Mutations in an antibody Fv against a CheY-like receiver domain

An arginine projected from a helix at the centre of the site, with hydrophobic side chains on one flank and mostly polar ones on the other. It belonged to a CheY chemotaxis protein or CheY-like receiver domain from Mucilaginibacter, and the binder facing it was an antibody Fv. All structures and changes in binding described here were computed, not measured.

Target sequence: MDKINILVIDDNPIEHTIMQRMFDKFQLFPKASHSLDARLSMDIFEQHYSTLDLIPDVVFLDLNMPDFSGWNFLESFENVYKKIKKPVDIYILTSSIDNKDKRLPDQYPFVKACITKPIKMDTLLNLHSLYHSSKAAS

Starting Fv: VH: QVQLQQWGAGLLKPSETLSLTCAVYGGSVIGSLLSWIRQPPGKGLEWIGEIIDDELIFYNPSLKSRVTMSVDTSKNQFSLKVSSVTAADTAVYFCARTSTSPPPSYVWGKGTTVTVSS VL: QSVLTQPPSASGTPGQRVSISCSGSSSNLGSPFVWWYQQLPGTAPKLLIFTASKRPSGVPDRFSGSKSGTSASLAISGLRSEDEADYYCAANLRRLGSVVFGTGTKVTVL

Predicted complex (target, then binder):
């Protein structure tokens, strides 16, 4: 039922704590995983793109990370995206949205939106609903 | 540099309500994880709960029925209430604040000793 | 319910390496959200390690943390007399949105 594989990529451990507390409180995304290292996450995608269980369905991606930034991640992901045999949607999480960040959905077909941190509960519930369209009998 | 000052009544009778307040100096309760932790005499630490960004409140499930936490953004303070206290609530109570901005900073209050008479 | 188990004590002589284990289950140590705290006698706890292995500013590099599966470890290298304290791990309880502390370990410097 709730089989959506979420990956959160952010070098700040507090952001992961906040998001996981929301997931736990509202029983969202039981398969969520977390990465403090965007380069390591990209290496896994590049090496294992054909193993779909290792590839997330949705990525929450911070932009401002040292050494290998969210912008670096997007550039590298563009090369591997076409090889992945399922949709992968990226949502940008950033402390403030400037003009260049607003254009990322236009630049990359896999970037669906830019969201200002901290993510609001209403936004998170709406995203969950978007990916969980099952019409089980009530 | 961020500092926390905490206060409240330290001696209670059974069935009374414990009420503690923590004030934040040099930082804001907004954009913060605000926590309460207690430590009974000679024992380990027990998480009571936390407030995230003055909006979401999480409680220890074993205490949830008796615990209320709140934040007052105009005073830059946050508070803990524990109703219907017993001797088992005797402990040192700590407040703590974590900034959500990188790098995270972690600051604890000095603790308030609370004794519930038997 | 979910318990983070630590040895009640550990000891070493100055200069030695002391390790403290924190044993849990997938419900708490199945994720990287593990913290370590030092509590000197009569004081509030101080954060030493977050996310299993990262040190906050001001914490000496002789403190290190690691995590493998459902077990976490704090190591103190170059043990010093000021390291004599109680040490606690802490983790999120998955699915409950709460935090649990470990049982605590008293480190003695001989």
């Amino acid at each position: 039922m709730d089989k959506i594989n979420i990956l959160v990529i952010d070098d700040n451990p507090i952001e992961h704590t906040i998001m996981q507390r929301m997931f736990d409180k509202f029983q969202l995304f039981p398969k969520a995983s977390h990465s403090l290292d965007a380069r390591l996450s990209m290496d896994i995608f590049e090496q294992h793109y054909s193993t779909l269980d290792l590839i997330p369905d949705v990525v929450f991606l911070d932009l401002n990370m040292p050494d290998f930034s969210g912008w670096n991640f997007l550039e590298s992901f563009e090369n591997v995206y076409k090889k992945i045999k399922k949709p992968v949607d990226i949502y940008i999480l950033t402390s403030s949205i400037d003009n260049k960040d607003k254009r990322l959905p236009d630049q990359y077909p896999f970037v669906k939106a830019c969201i200002t941190k901290p993510i609001k509960m209403d936004t998170l519930l709406n995203l969950h609903s978007l990916y969980h369209s099952s019409k089980a009998a009530s | 540099q961020v500092q926390l000052q905490q206060w409240g009544a330290g001696l209670l009778k059974p069935s009374e309500t414990l009420s503690l307040t923590c004030a934040v100096y040099g930082g804001s309760v907004i954009g913060s994880l605000l926590s309460w932790i207690r430590q009974p005499p000679g024992k380990g630490l027990e998480w009571i709960g936390e407030i995230i960004d003055d909006e979401l409140i999480f409680y220890n499930p074993s205490l949830k029925s008796r615990v209320t936490m709140s934040v007052d953004t105009s005073k830059n303070q946050f508070s803990l209430k524990v109703s219907s206290v017993t001797a088992a609530d005797t402990a040192v109570y700590f407040c703590a604040r974590t900034s959500t901005s990188p790098p995270p900073s972690y600051v604890w209050g000095k603790g308030t000793t609370v004794t519930v008479s038997s | 319910q979910s318990v983070l188990t630590q040895p009640p004590s550990a000891s070493g002589t100055p200069g030695q390496r002391v390790s403290i284990s924190c044993s849990g289950s997938s419900s708490n140590l199945g994720s990287p959200f593990v913290w370590w705290y030092q509590q000197l006698p009569g004081t509030a706890p101080k954060l030493l390690i977050f996310t299993a292995s990262k040190r906050p500013s001001g914490v000496p590099d002789r403190f290190s943390g690691s995590k493998s599966g459902t077990s976490a470890s704090l190591a103190i290298s170059g043990l010093r007399s000021e390291d004599e304290a109680d040490y606690y791990c802490a983790a999120n309880l998955r699915r409950l949105g709460s935090v649990v502390f470990g049982t605590g370990t008293k480190v003695t410097v001989l």

Numbering runs sequentially along each chain, without an antibody scheme. Binder residues are marked VH or VL, and unmarked residues are the target's.

In the starting model that arginine, Arg21, formed a salt bridge with VH Glu50, hydrogen-bonded to VL Asn92 and lay against VH Ile52 and VH Phe58. The VH loops also covered Ile14, Ile18 and Met22, while VL reached Pro13, His16, Gln20, His34 and Leu36. This design was the first baseline.

With VL Phe33 to Leu and VL Leu93 to Thr, predicted affinity held steady, and the baseline stayed. The new leucine in CDR-L1 kept the ring's contacts with His16 and Gln20 but lost His34, which neighbouring VL Pro32 picked up, perhaps in compensation. VL position 93 only grazed Asp24 with either side chain.

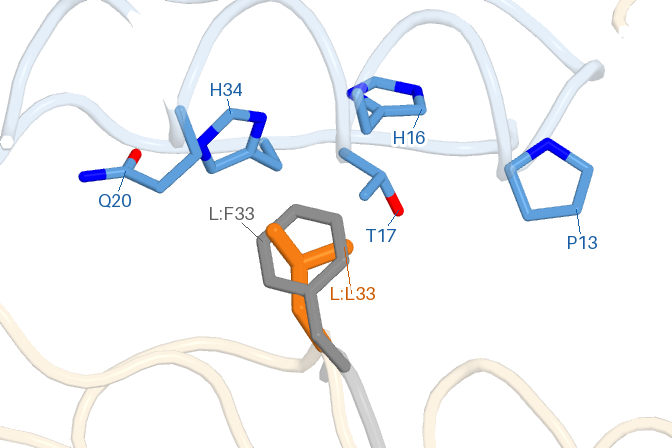
VL Phe33 to Leu, with the old side chain gray, the new one orange, and target residues including His16, Gln20 and His34 blue. These views use one predicted model apiece and draw its polar contacts as dashes; the discussion ignores those that don't recur across predictions.

Next came VH Glu50 to Trp with VL Gly97 to Asn, and the prediction was much weaker binding. The variant could not be placed reliably on the target. Tryptophan cannot replace the salt bridge to Arg21, and asparagine added bulk close to Arg21 and Asp24, so either could have been responsible.

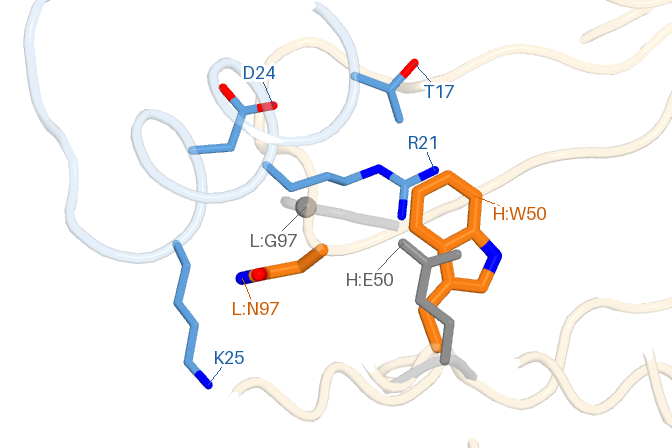
VH Glu50 to Trp and VL Gly97 to Asn, laid onto the baseline pose near Arg21, Asp24 and Lys25.

When VL Phe33 to Arg went in alone, predicted affinity fell sharply. No dependable pose emerged, but a flexible, charged side chain was probably a poor substitute for a ring lying against His16, Gln20 and His34.

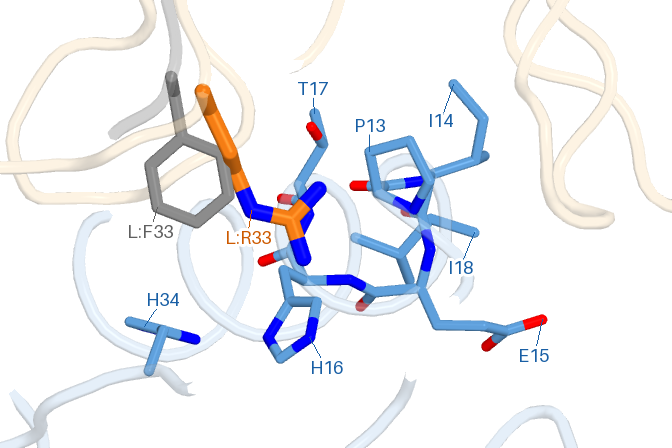
VL Phe33 to Arg, superimposed on the baseline pose beside His16, Thr17 and His34.

Carrying VL Phe33 to Ala, VL Leu93 to Phe and VL Arg94 to Ser, the Fv was expected to bind far more weakly. Its placement was uncertain. The two CDR-L3 residues had made only glancing contacts, so removal of the ring was the likeliest cause, though it was not isolated.

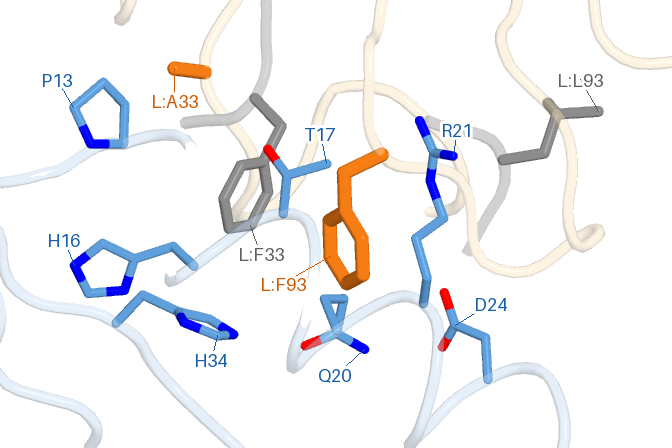
VL Phe33 to Ala and VL Leu93 to Phe, laid onto the baseline pose with His16, Gln20, Asp24 and His34.

For VL Lys54 to Asp, VL Arg94 to Asn and VL Gly97 to Asn, the prediction was a large loss of binding. The original residues had only skirted the target, and the variant had no trustworthy pose, so contacts did not explain the result. Lost positive charge or crowding near Asp24 may have contributed.

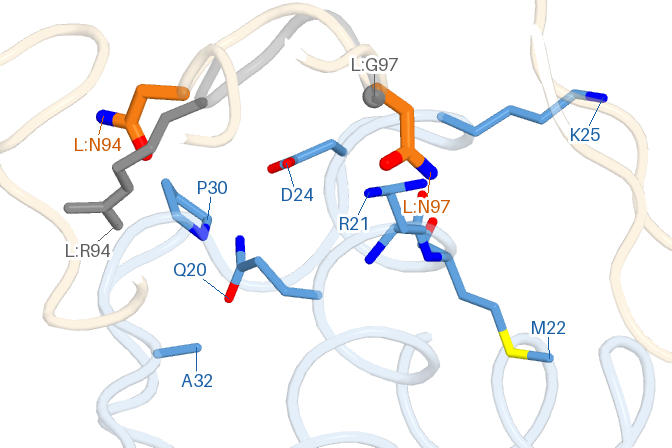
VL Gly97 to Asn and VL Arg94 to Asn, overlaid on the baseline pose near Arg21, Asp24, Pro30 and Ala32.

When VH Asp53 to Phe and VH Thr98 to Tyr were introduced, modelled affinity fell. The aspartate had brushed Pro118, and the threonine in CDR-H3 had rested on Ile14. There may have been too little room for aromatic rings, but the new pose was too uncertain to tell. The starting design remained the baseline.

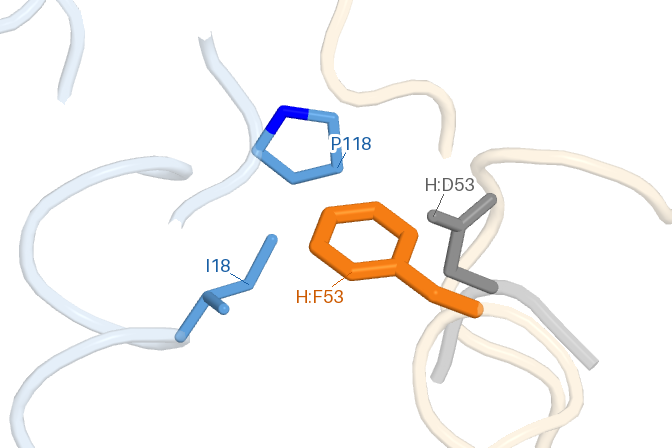
VH Asp53 to Phe, shown with Ile18 and Pro118.

With VL Thr51 to Tyr and VL Arg95 to Ile, predicted affinity rose greatly, and both mutations entered the baseline. The tyrosine in CDR-L2 lay on Pro13 and Leu36 as the threonine had, plausibly covering that nonpolar patch more fully. The isoleucine gave up a backbone hydrogen bond to Gln27 and made no lasting contact. Elsewhere, VH Glu55 gained a salt bridge to Lys120, and VH Ile52 left Arg21. This variant alone could not apportion the gain.

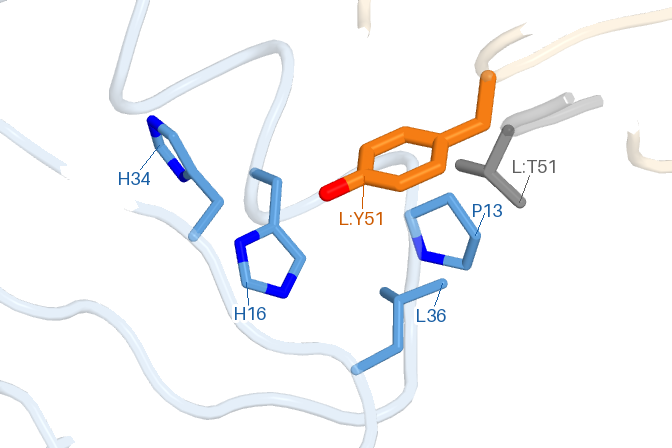
VL Thr51 to Tyr, with Pro13, His16, His34 and Leu36.

The next variant combined VH Ile52 to Leu, VH Thr100 to Ala and VL Gly97 to Ala, and the prediction was much stronger binding. All three were carried forward. The leucine met Met22, where the isoleucine had met Ile18. VH Ala100 kept the backbone hydrogen bond to Asn12 and the contact with Ile14, and added Glu15. VL Ala97 turned a marginal position into one with a backbone hydrogen bond to Arg21 and packing against Asp24.

Around them, VH Leu56 reached Met121 and VL Arg94 made a backbone hydrogen bond to Gln27, while VH Leu33 lost Ile14 and the Lys120 salt bridge disappeared. These modest changes of shape seemed to reseat the loops, and no single one could be credited.

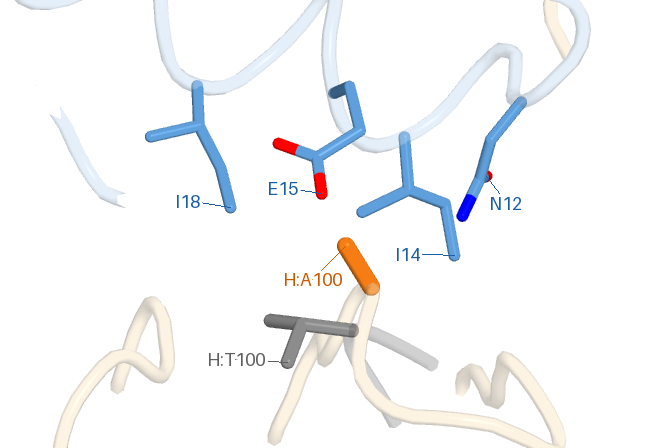
VH Thr100 to Ala, beside Asn12, Ile14, Glu15 and Ile18.

When VL Ile95 went back to Arg, computed affinity held, and the baseline kept isoleucine. Either residue only grazed Gln27, and Arg21 traded its hydrogen bond with VL Ala97 for one with VL Asn92. Such indifference suggested that VL Tyr51 had supplied most of the earlier paired gain, although the background had since changed.

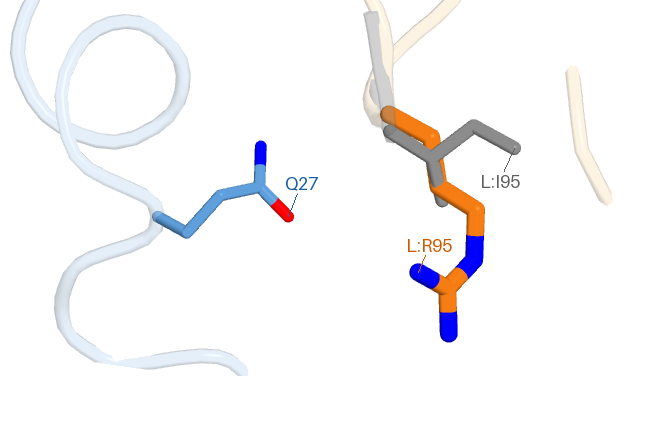
VL Ile95 to Arg, next to Gln27.

Carrying VH Glu50 to Gln, VL Phe33 to Ser and VL Phe50 to Trp, the Fv lost much of its predicted affinity. The salt bridge to Arg21 became a hydrogen bond, and the serine held none of the ring's contacts with His16, Thr17, Gln20 and His34. The framework tryptophan touched Ile14 as well as Pro13, but VH Leu33 came off Ile18 and VH Tyr106 off Ile14. Any of these losses could have mattered.

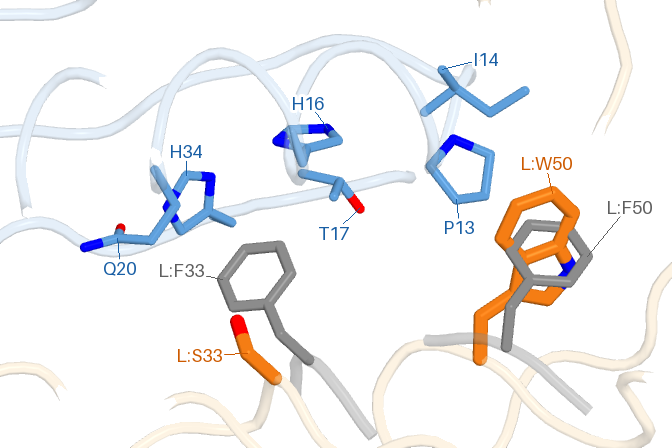
VL Phe33 to Ser and VL Phe50 to Trp, with Pro13, Ile14, His16, Gln20 and His34.

For VL Ala97 to Asp alone, the prediction was far weaker binding. The backbone hydrogen bond to Arg21 vanished, leaving only faint contact with Asp24 and Lys25. Repulsion from Asp24 was a likely cause, and size may also have counted, since both variants with asparagine here had fared badly.

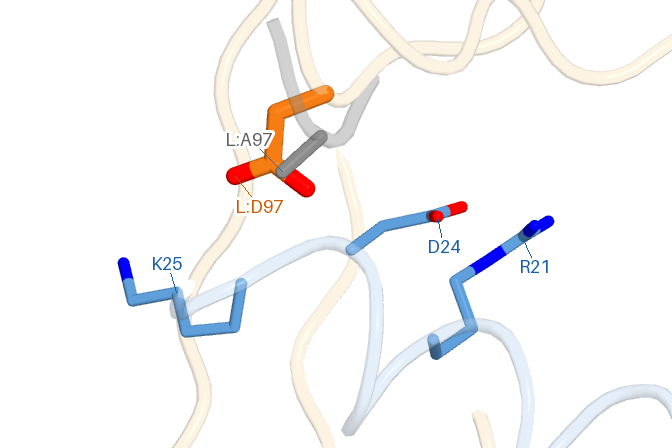
VL Ala97 to Asp, among Arg21, Asp24 and Lys25.

When VL Ser98 to Thr went in, predicted affinity stayed about level, and serine was retained. Both residues sat at the fringe of Arg21, where an extra methyl group apparently made little difference.

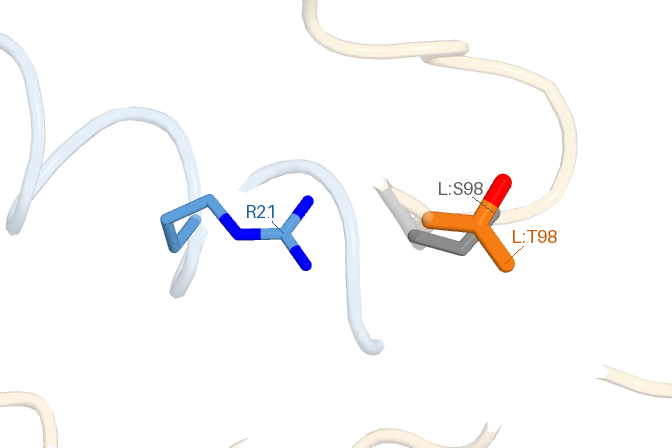
VL Ser98 to Thr, near Arg21.

With VH Pro104 to Ala, VL Tyr51 to Lys and VL Asn92 to Arg, expected affinity dropped steeply. No convincing pose was found. The tyrosine had covered Pro13, His16 and Leu36, the proline had skimmed Asn12 and Ile14, and the asparagine had lain close to Arg21. Losing the ring and setting a positive charge beside Arg21 were both plausible causes.

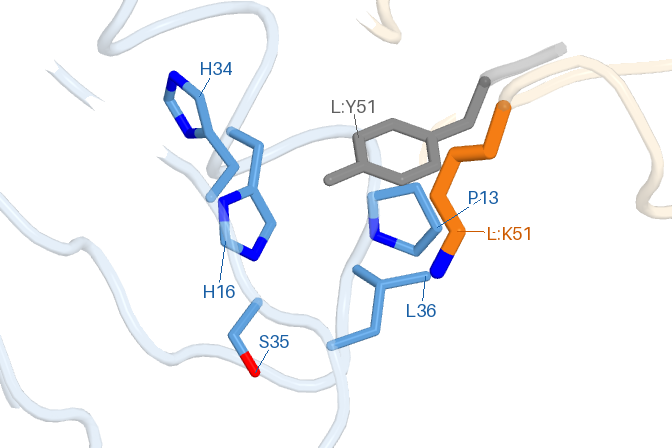
VL Tyr51 to Lys, laid onto the baseline pose with Pro13, His16, His34 and Leu36.

For VH Tyr106 to Val, the prediction was stronger binding, and the mutation was kept. The valine in CDR-H3 hardly reached Ile14, on which the tyrosine had rested. However, VL Phe50 gained contact with Ile14, VL Tyr51 with His34 and VL Lys54 with Pro13. The smaller side chain may have let VL settle closer to the target.

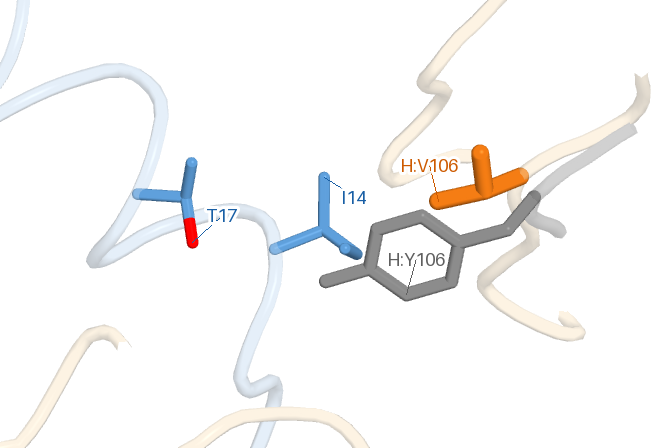
VH Tyr106 to Val, beside Ile14 and Thr17.

That variant was the best overall, with predicted binding far stronger than at the start. It carried VH Leu52, VH Ala100, VH Val106, VL Tyr51, VL Ile95 and VL Ala97.

Final Fv: VH: QVQLQQWGAGLLKPSETLSLTCAVYGGSVIGSLLSWIRQPPGKGLEWIGEILDDELIFYNPSLKSRVTMSVDTSKNQFSLKVSSVTAADTAVYFCARTSASPPPSVVWGKGTTVTVSS VL: QSVLTQPPSASGTPGQRVSISCSGSSSNLGSPFVWWYQQLPGTAPKLLIFYASKRPSGVPDRFSGSKSGTSASLAISGLRSEDEADYYCAANLRILASVVFGTGTKVTVL

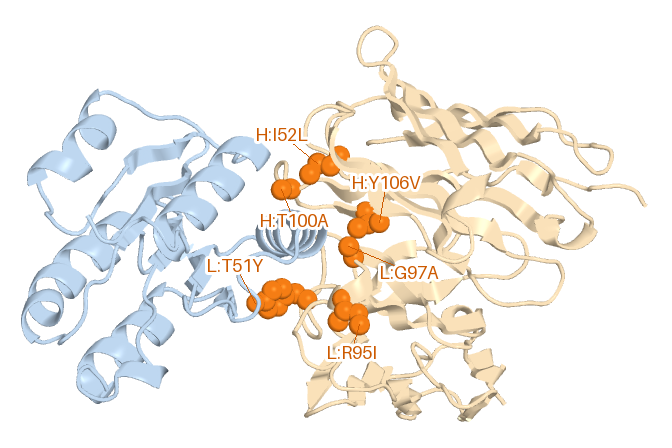
The whole final complex, with the target pale blue, the binder pale orange and side chains that differ from the start as orange spheres.

The predictions favored a binder that surrounded Arg21, with a carboxylate at VH 50, an aromatic ring at VH 58 and backbone hydrogen bonds at VL 97 and VL 98. Alanine suited VL 97, next to Asp24. On one flank they favored phenylalanine or leucine at VL 33 against His16 and Gln20, and tyrosine at VL 51 across Pro13, His16, His34 and Leu36. On the other, leucines at VH 33, VH 52 and VH 56 covered Ile18, Met22 and Met121, while compact residues at VH 98, VH 100 and VH 106 bordered Ile14. VL 95 and VL 98 tolerated the alternatives tried.

The clearest things to avoid were arginine at VL 33 and aspartate at VL 97. With less certainty, because these came in combinations, the predictions also disfavored a very small residue at VL 33, loss of the charge at VH 50, bulk at VH 98 or VL 97, and positive charge at VL 51 or VL 92.